# An antibody Fv against a DUF424 family protein

The target is a DUF424 family protein from Candidatus Woesearchaeota archaeon, possibly a single domain of it.

Target sequence: MIVKEHRHPDGKIVLAVCDSDLVGKKFEEGDKQLNLASSFYKGSEQEDLTVGDMMRNSDSVSIVGPKAIQLGLNEGIIEQESILTIAGIPYATTPLEKDI

Starting Fv, numbered sequentially along each chain: VH: QVQLVQSGAEVKKPGASVKVSCKASGYTFTDVPIHWVRQAPGQGLEWMGTIDPENGVTNYAQKFQGRVSMTRDTSTSTVYMELSSLRYEDTAVYYCAREYQFVGVPPDYPGFYPLAYWGQGTLVTVSS VL: QSVLTQPASVSGSPGQSITISCTGTSSDIGYSDSVSWYQQHPGKAPKLMIYEVSERPSGVSSRFSGSKSGNTASLTISGLQAEDEADYYCFSETSSGGFVFGGGTKLTVL

Computed backbone of the complex, before any changes:
């Protein structure tokens, strides 16, 4: 999977996770666009185990594609009800709560 | 299906104010920022500012700070731009424009979304 | 000032390629990959042709392409057609949180 870590000025971390075969593509439905050609998704290839650890260390995630979504479900990062679709592509964006 | 419909042309005297409306339809009004852009006759496009329709937060170009006020009415899906202390050089076509709605990117991620949908423009003429 | 520099006019013959430049600073064009390009025919609202330097919206011809190097963005139109005759504007985010247009370029197709 392709992942990109984004650091906010306040120190928060947003992780972009996308299926490798989807990076560089654009999907449109109505007035909405999923732009996977954006620099937001232009990251590096990582193994699933590493991606799981990175998601748990992030303050929020953006997860795109069937494989990335399945990993997010398996890791308990997202729930089935939070998955949206655009042009048949599943995606989810969610803040993550830190453990105490 | 996204439409931005602006109020009709106006003629104003120097020193007056003008309030241009922009009614949005075909999408969830509060989800996407609206920009205001003007164009004087024979001149280029000039960015004036933005409004977030969800919370009413604005960001004005420095040139217009103190003379421009952007507001919205969520019950009518309408944004307004009011320009006060009008001068002859304020004669222009005033456009409202909506950004593309990109999904998958968190709302607080810094980034610019392009101006994909434009109103028809409103001519404001300042003359004595 | 906060105006990106474009040539005032460019011209080409049908079938040729032309390039329109948009030069700013490290505080705008060089700040981020936010450059977009708009086509405007007389009496019409602008139309988005390119965004994020090089991306085309759905319905925009592949004859239109964009690029950036340093503080200069470029719009290239290949296979010029009569309907390409219009004004073209670049647009960019700035590091101060605002936005700026270029001065505009009139394209004439001879």
């Amino acid at each position: 999977m392709i992942v990109k870590e984004h650091r906010h000025p306040d120190g928060k971390i947003v992780l972009a996770v996308c299926d490798s075969d989807l990076v560089g593509k654009k999907f449109e439905e109505g007035d909405k666009q999923l732009n996977l050609a954006s620099s937001f998704y232009k990251g590096s290839e990582q193994e699933d185990l590493t991606v799981g650890d990175m998601m748990r260390n992030s303050d929020s995630v953006s997860i795109v594609g069937p494989k990335a979504i399945q990993l997010g479900l398996n890791e308990g990062i997202i729930e089935q009800e939070s998955i949206l679709t655009i042009a048949g592509i599943p995606y989810a964006t969610t803040p993550l709560e830190k453990d105490i | 299906q996204v439409q931005l419909v602006q109020s009709g042309a106006e003629v104003k005297k120097p020193g007056a104010s003008v309030k241009v409306s922009c009614k949005a339809s075909g999408y969830t009004f509060t989800d996407v920022p609206i920009h205001w852009v003007r164009q004087a006759p024979g001149q280029g496009l000039e960015w004036m500012g933005t409004i977030d329709p969800e919370n009413g937060v604005t960001n004005y170009a420095q040139k217009f700070q103190g003379r421009v006020s952007m507001t919205r009415d969520t019950s009518t899906s309408t944004v307004y731009m009011e320009l006060s202390s009008l001068r002859y050089e304020d004669t222009a076509v005033y456009y409202c424009a909506r950004e593309y709605q990109f999904v998958g990117v968190p709302p607080d991620y810094p980034g610019f979304y392009p101006l994909a949908y434009w109103g028809q423009g409103t001519l404001v003429t300042v003359s004595s | 000032q906060s105006v990106l520099t474009q040539p005032a006019s460019v011209s080409g013959s049908p079938g040729q390629s032309i390039t329109i430049s948009c030069t700013g600073t490290s505080s705008d064009i060089g700040y981020s990959d936010s450059v977009s390009w708009y086509q405007q025919h007389p009496g019409k609202a602008p139309k988005l042709m390119i965004y994020e330097v090089s991306e085309r919206p759905s319905g925009v011809s592949s004859r239109f392409s964009g690029s950036k190097s340093g503080n200069t963005a470029s719009l290239t139109i290949s296979g010029l057609q009569a309907e390409d005759e219009a004004d073209y504007y670049c647009f960019s985010e700035t590091s101060s949180g605002g936005f700026v247009f270029g001065g505009g370029t009139k394209l004439t197709v001879l």

All structures and outcomes here are computed predictions, untested by experiment.

## The heavy-chain loops

Round 1 tries heavy G104→L in CDR-H3, where the glycine backbone hydrogen-bonds to target Y41 and S62. In this variant, the predicted interaction with the target is greatly weakened. The complex has no reliable modelled arrangement, so new contacts cannot be assigned. A backbone held this close to the target may leave no room for leucine.

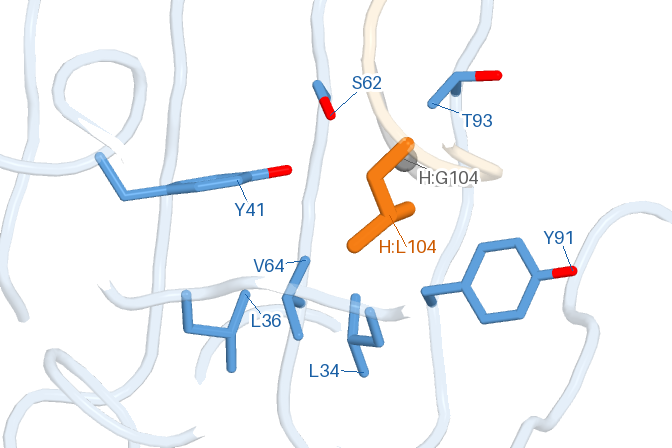
Heavy G104→L near target L34, Y41, S62 and Y91, with the old residue in gray, the new one in orange and the target in blue. Here and below, any dashes link polar atoms that lie close in one sampled model; the text counts only contacts that most of the models share.

Round 2 tries heavy Q101→K. This CDR-H3 glutamine rests against target K32 and forms a backbone-to-backbone hydrogen bond with target Q33. With lysine, the binder is expected to bind about as avidly as before, and the parent stays. Both contacts survive, probably because lysine offers a similar flexible stem and leaves the backbone pairing intact.

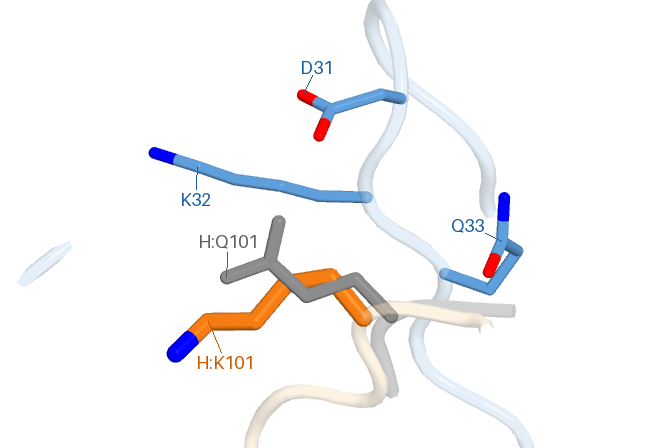
Heavy Q101→K beside target D31, K32 and Q33.

Round 3 tries heavy Y27→H in CDR-H1, where the tyrosine only grazes target D31. Grafting this swap onto the parent loosens its predicted grip. Histidine grazes the same residue, so the contacts do not explain the loss.

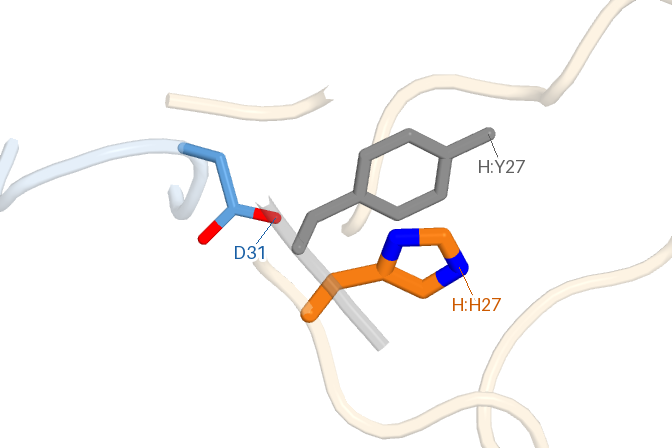
Heavy Y27→H beside target D31.

Round 4 tries heavy G104→S, at the glycine bonded to target Y41 and S62. The swap renders the binder less potent in predicted binding. The drop is milder than with leucine, but the pose is again uncertain. Even a small side chain may crowd the site, or the loop may need backbone angles that suit only glycine.

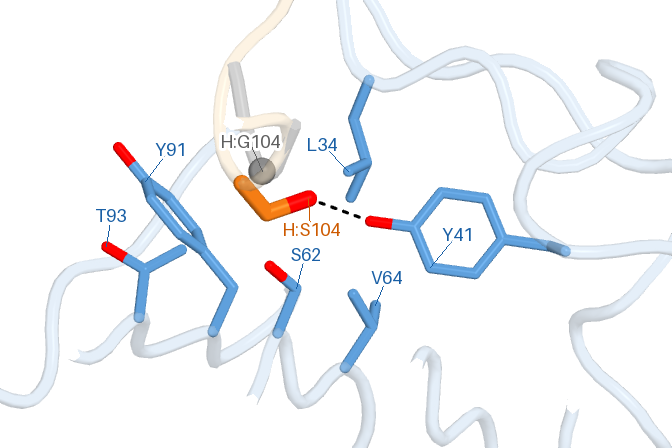
Heavy G104→S near target L34, Y41, S62 and Y91.

Round 5 tries heavy Y109→M in CDR-H3, where the ring lies against target H6 and F40. Predicted binding is on par with that of the parent, which stays. Methionine keeps those contacts and also reaches target H8 and V14. A flexible nonpolar chain can apparently stand in for the ring, though touching more residues brings no clear benefit.

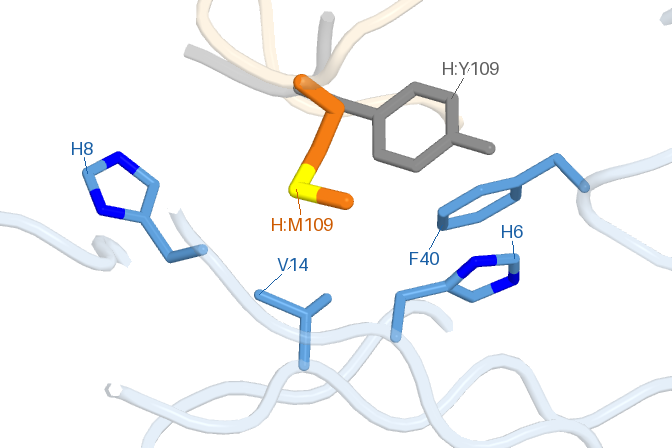
Heavy Y109→M among target H6, H8, V14 and F40.

Round 6 tries heavy G104→M, again where the backbone meets target Y41 and S62. The variant loses a great deal of predicted affinity and has no dependable pose. Flexibility does not rescue a long side chain here. Leucine and methionine both fare worse than serine, which suggests a shortage of space.

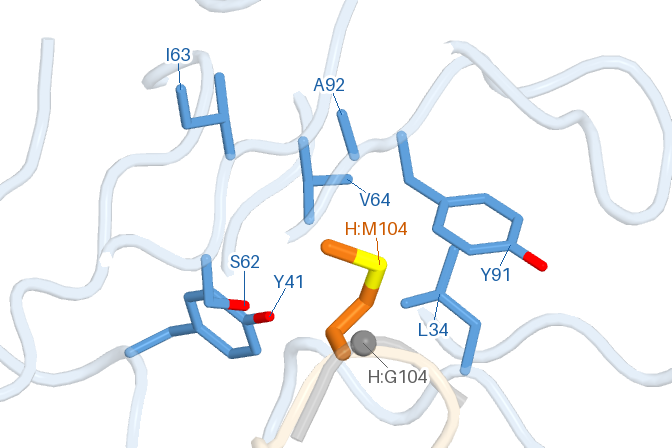
Heavy G104→M near target L34, Y41, S62 and Y91.

## The edge of CDR-L2

Round 7 tries light S58→T, where serine makes only faint contact with target E28. In this variant, the predicted interaction is preserved, and the parent stays. The threonine hydrogen-bonds to target E28, but an edge bond probably competes with water and adds little.

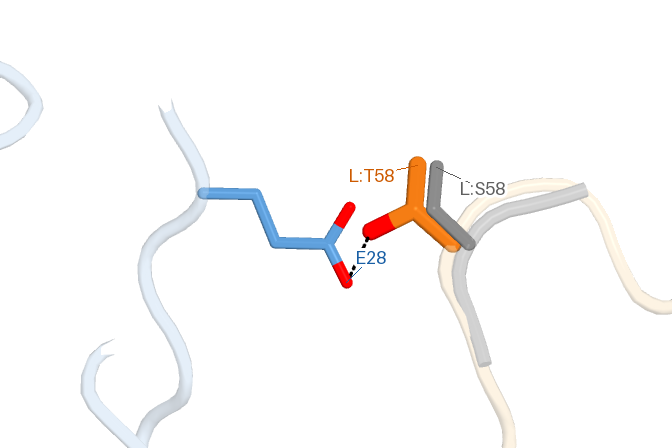
Light S58→T beside target E28.

## The stem of CDR-H3

Round 8 tries heavy E99→R, at a position with no lasting target contact. With arginine, the binder may well bind more avidly, according to the prediction, and this variant becomes the parent. Arginine makes no lasting contact either, while heavy G104 loses its bond to target S62 and heavy P106 leaves target V14. The contacts do not account for the gain. The charge reversal might act indirectly, through loop shape or overall electrostatics.

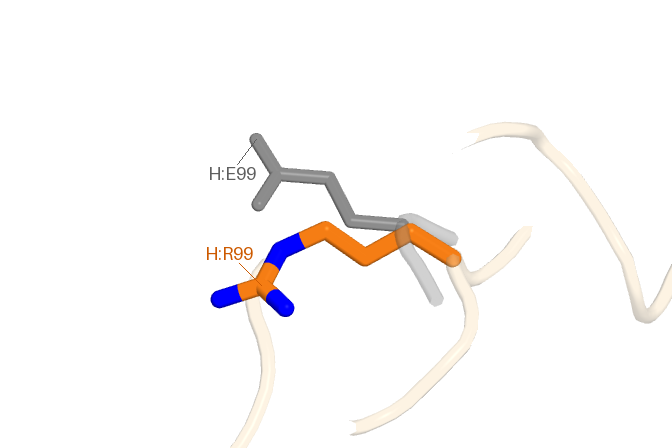
Heavy E99→R, with no target residue near enough to draw.

Round 9 tries heavy Q101→D. In the current parent, the glutamine leans on target K32 and pairs its backbone with target D31 and Q33. Grafting aspartate onto the parent improves its predicted grip, and the swap is carried forward.

The aspartate keeps the backbone bond to target Q33 and forms a salt bridge with target K32, despite lying near the like-charged target D31. Heavy D31 also bridges to target K32, light E52 gains contact with target S38, and heavy Y117 leaves target D31. Acidic partners for the lysine plausibly explain the gain. Yet a positive charge at heavy 101 cost nothing evident in the earlier parent, so the position seems to reward an acid without requiring one.

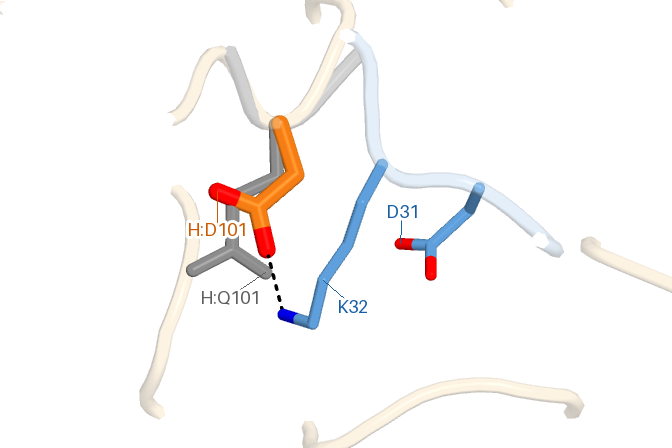
Heavy Q101→D beside target D31 and K32.

## The light-chain face

Round 10 combines light D33→Y and light Y51→F. The CDR-L1 aspartate just brushes target S39, and the framework tyrosine hydrogen-bonds to target K26 and Q33. The pair renders the binder neither more nor less potent in predicted binding, and neither swap is kept.

Light Y33 has no lasting contact, and light F51, lacking the hydroxyl, only skims target N35. Meanwhile heavy Y27 meets target D31, heavy Y100 meets target Q33, and heavy G104 regains its bond to target S62. The tyrosine's hydrogen bonds look dispensable, although these gains or the second swap could mask a cost.

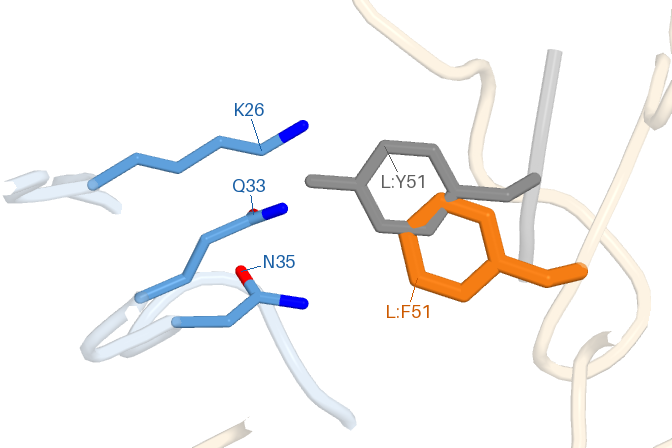
Light Y51→F near target K26, Q33 and N35.

Round 11 tries light Y51→E alone, replacing the same bonds to target K26 and Q33. Predicted binding is level with that of the parent, which stays. The glutamate forms a salt bridge with target K26, but light E55 loses its own bridge to that lysine, so one acid seems merely to replace another. Heavy D31 also loses its bridge to target K32, while heavy Y100 and Y117 gain contacts with target Q33 and D31, respectively.

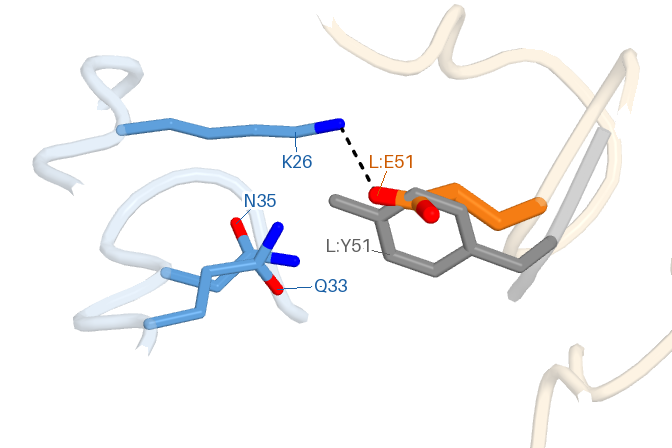
Light Y51→E near target K26, Q33 and N35.

## CDR-H3 along the target strand and helix

Round 12 combines heavy V105→A and heavy P114→L. The valine sits against F40 in a target helix, and the proline has no persistent target contact. The variant gains predicted affinity and becomes the parent, with both swaps.

Alanine still touches target F40, and leucine makes no steady contact. Heavy Y100 now meets target Q33 and light E52 bonds to the backbone of target S39, while heavy Y109 leaves target H6 and light Y51 loses its bond to target Q33. A smaller side chain or the removal of proline may let the loop settle differently, but neither swap can be credited alone.

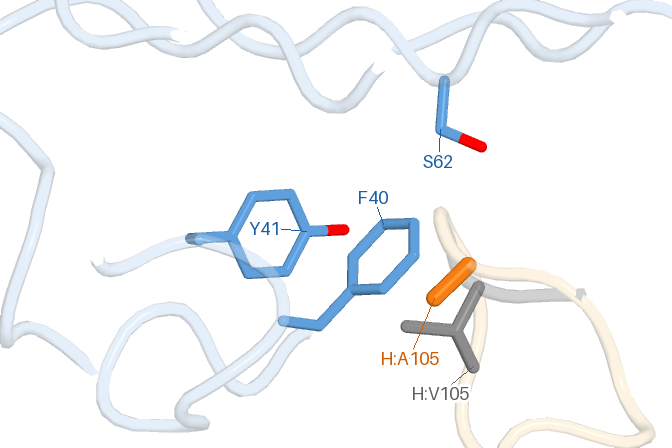
Heavy V105→A near target F40, Y41 and S62.

Round 13 combines heavy F102→N and heavy V103→M. The phenylalanine lies across target Q33 and N35. The valine nestles among target K32, L34, I86 and Y91 and pairs its backbone with target Q33. In this variant, the predicted interaction is greatly weakened.

Asparagine scarcely reaches target Q33, and methionine keeps the valine's contacts except target L34. The heavy D31 bridge to target K32 and the light Y51 bond to target N35 disappear, despite new contacts from heavy D101 and Y109. Losing the ring's broad surface, fitting the pocket less well, or both could be responsible.

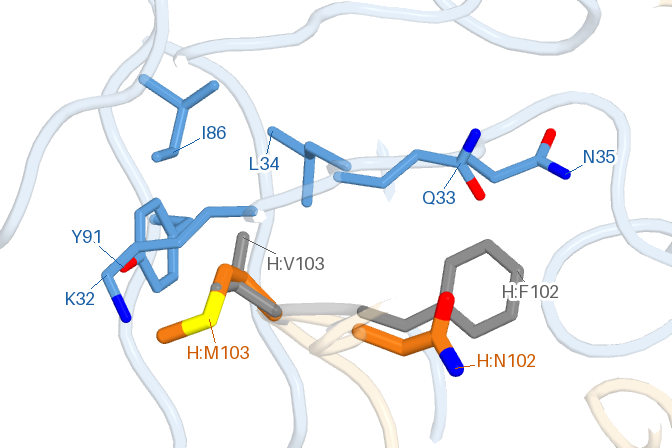
Heavy F102→N and V103→M among target K32, Q33, L34, N35, I86 and Y91.

Round 14 combines heavy F102→I and heavy D108→G. The ring covers target Q33 and N35, while the aspartate lightly touches target H8 and K98. With this pair, the binder is expected to bind far less avidly.

Isoleucine makes only marginal contact with target Q33, and glycine has no steady contact. Among other shifts, heavy D31 and light Y51 lose the same bonds as in round 13, and heavy Y109 loses its bond to the backbone of target F40. A branched nonpolar group may be a poor substitute for a flat ring, though glycine could also loosen the loop.

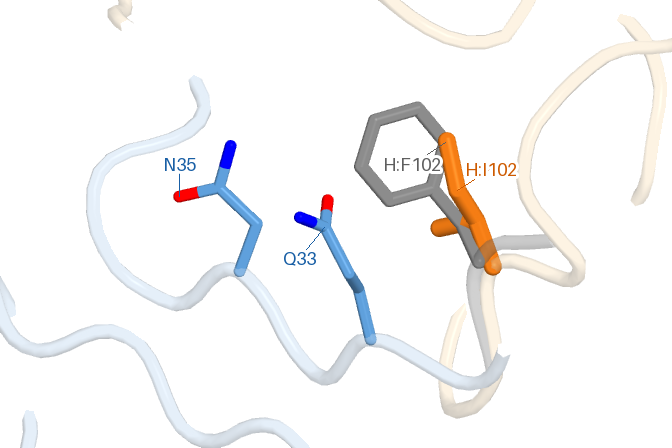
Heavy F102→I beside target Q33 and N35.

Round 15 combines heavy D101→G and heavy F102→I, replacing the salt bridge to target K32 and the ring over target Q33 and N35. Grafting the pair onto the parent severely loosens its predicted grip.

Glycine pairs its backbone with target D31 and Q33, but neither it nor heavy D31 bridges to target K32. Isoleucine again hardly reaches target Q33, light Y51 loses target N35, and the backbone bond to target Y41 shifts from heavy G104 to A105. Removal of heavy F102 is common to rounds 13 to 15, making it the likeliest shared cause, though it is never tested alone.

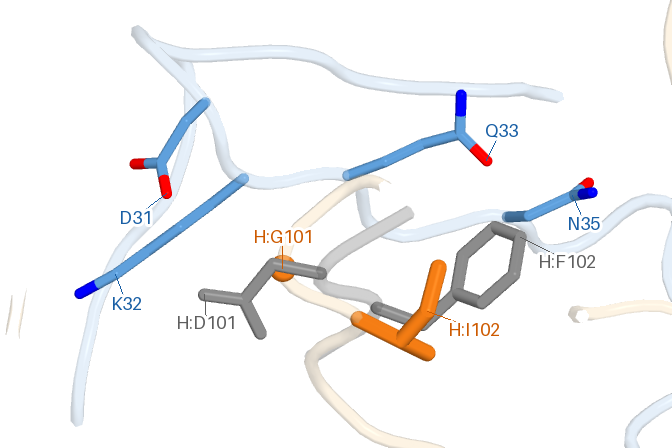
Heavy D101→G and F102→I beside target D31, K32, Q33 and N35.

## The whole interface

The best design is the parent from round 12, carrying heavy E99→R, Q101→D, V105→A and P114→L. Its predicted binding is far better than that of the starting Fv, and its interface is modelled with confidence.

Final sequences: VH: QVQLVQSGAEVKKPGASVKVSCKASGYTFTDVPIHWVRQAPGQGLEWMGTIDPENGVTNYAQKFQGRVSMTRDTSTSTVYMELSSLRYEDTAVYYCARRYDFVGAPPDYPGFYLLAYWGQGTLVTVSS VL: QSVLTQPASVSGSPGQSITISCTGTSSDIGYSDSVSWYQQHPGKAPKLMIYEVSERPSGVSSRFSGSKSGNTASLTISGLQAEDEADYYCFSETSSGGFVFGGGTKLTVL

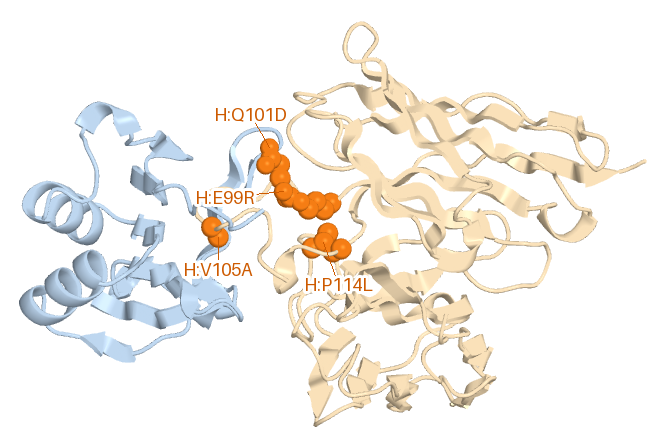
The final complex, with the target in pale blue, the binder in pale orange and the side chains that differ from the start as orange spheres.

The predictions favor a CDR-H3 that pairs its backbone with the target strand at Q33. Along it, they favor an acid at heavy 101 facing target K32, and apparently an aromatic ring at heavy 102 over target Q33 and N35. Valine at heavy 103 fills the site formed by target K32, L34, I86 and Y91, and glycine at heavy 104 lets the backbone reach target Y41 and S62. Target F40 is covered by alanine, proline and tyrosine at heavy 105, 106 and 109, with methionine tolerated at 109.

Around this core, heavy R98 pairs with target D31, heavy D31 with target K32, and light E55 with target K26. Arginine is favored over glutamate at heavy 99 despite making no steady contact, while new polar contacts from light 51 or 58 bring no clear gain. The predictions argue against any side chain at heavy 104, histidine at heavy 27, and combinations that remove the ring at heavy 102.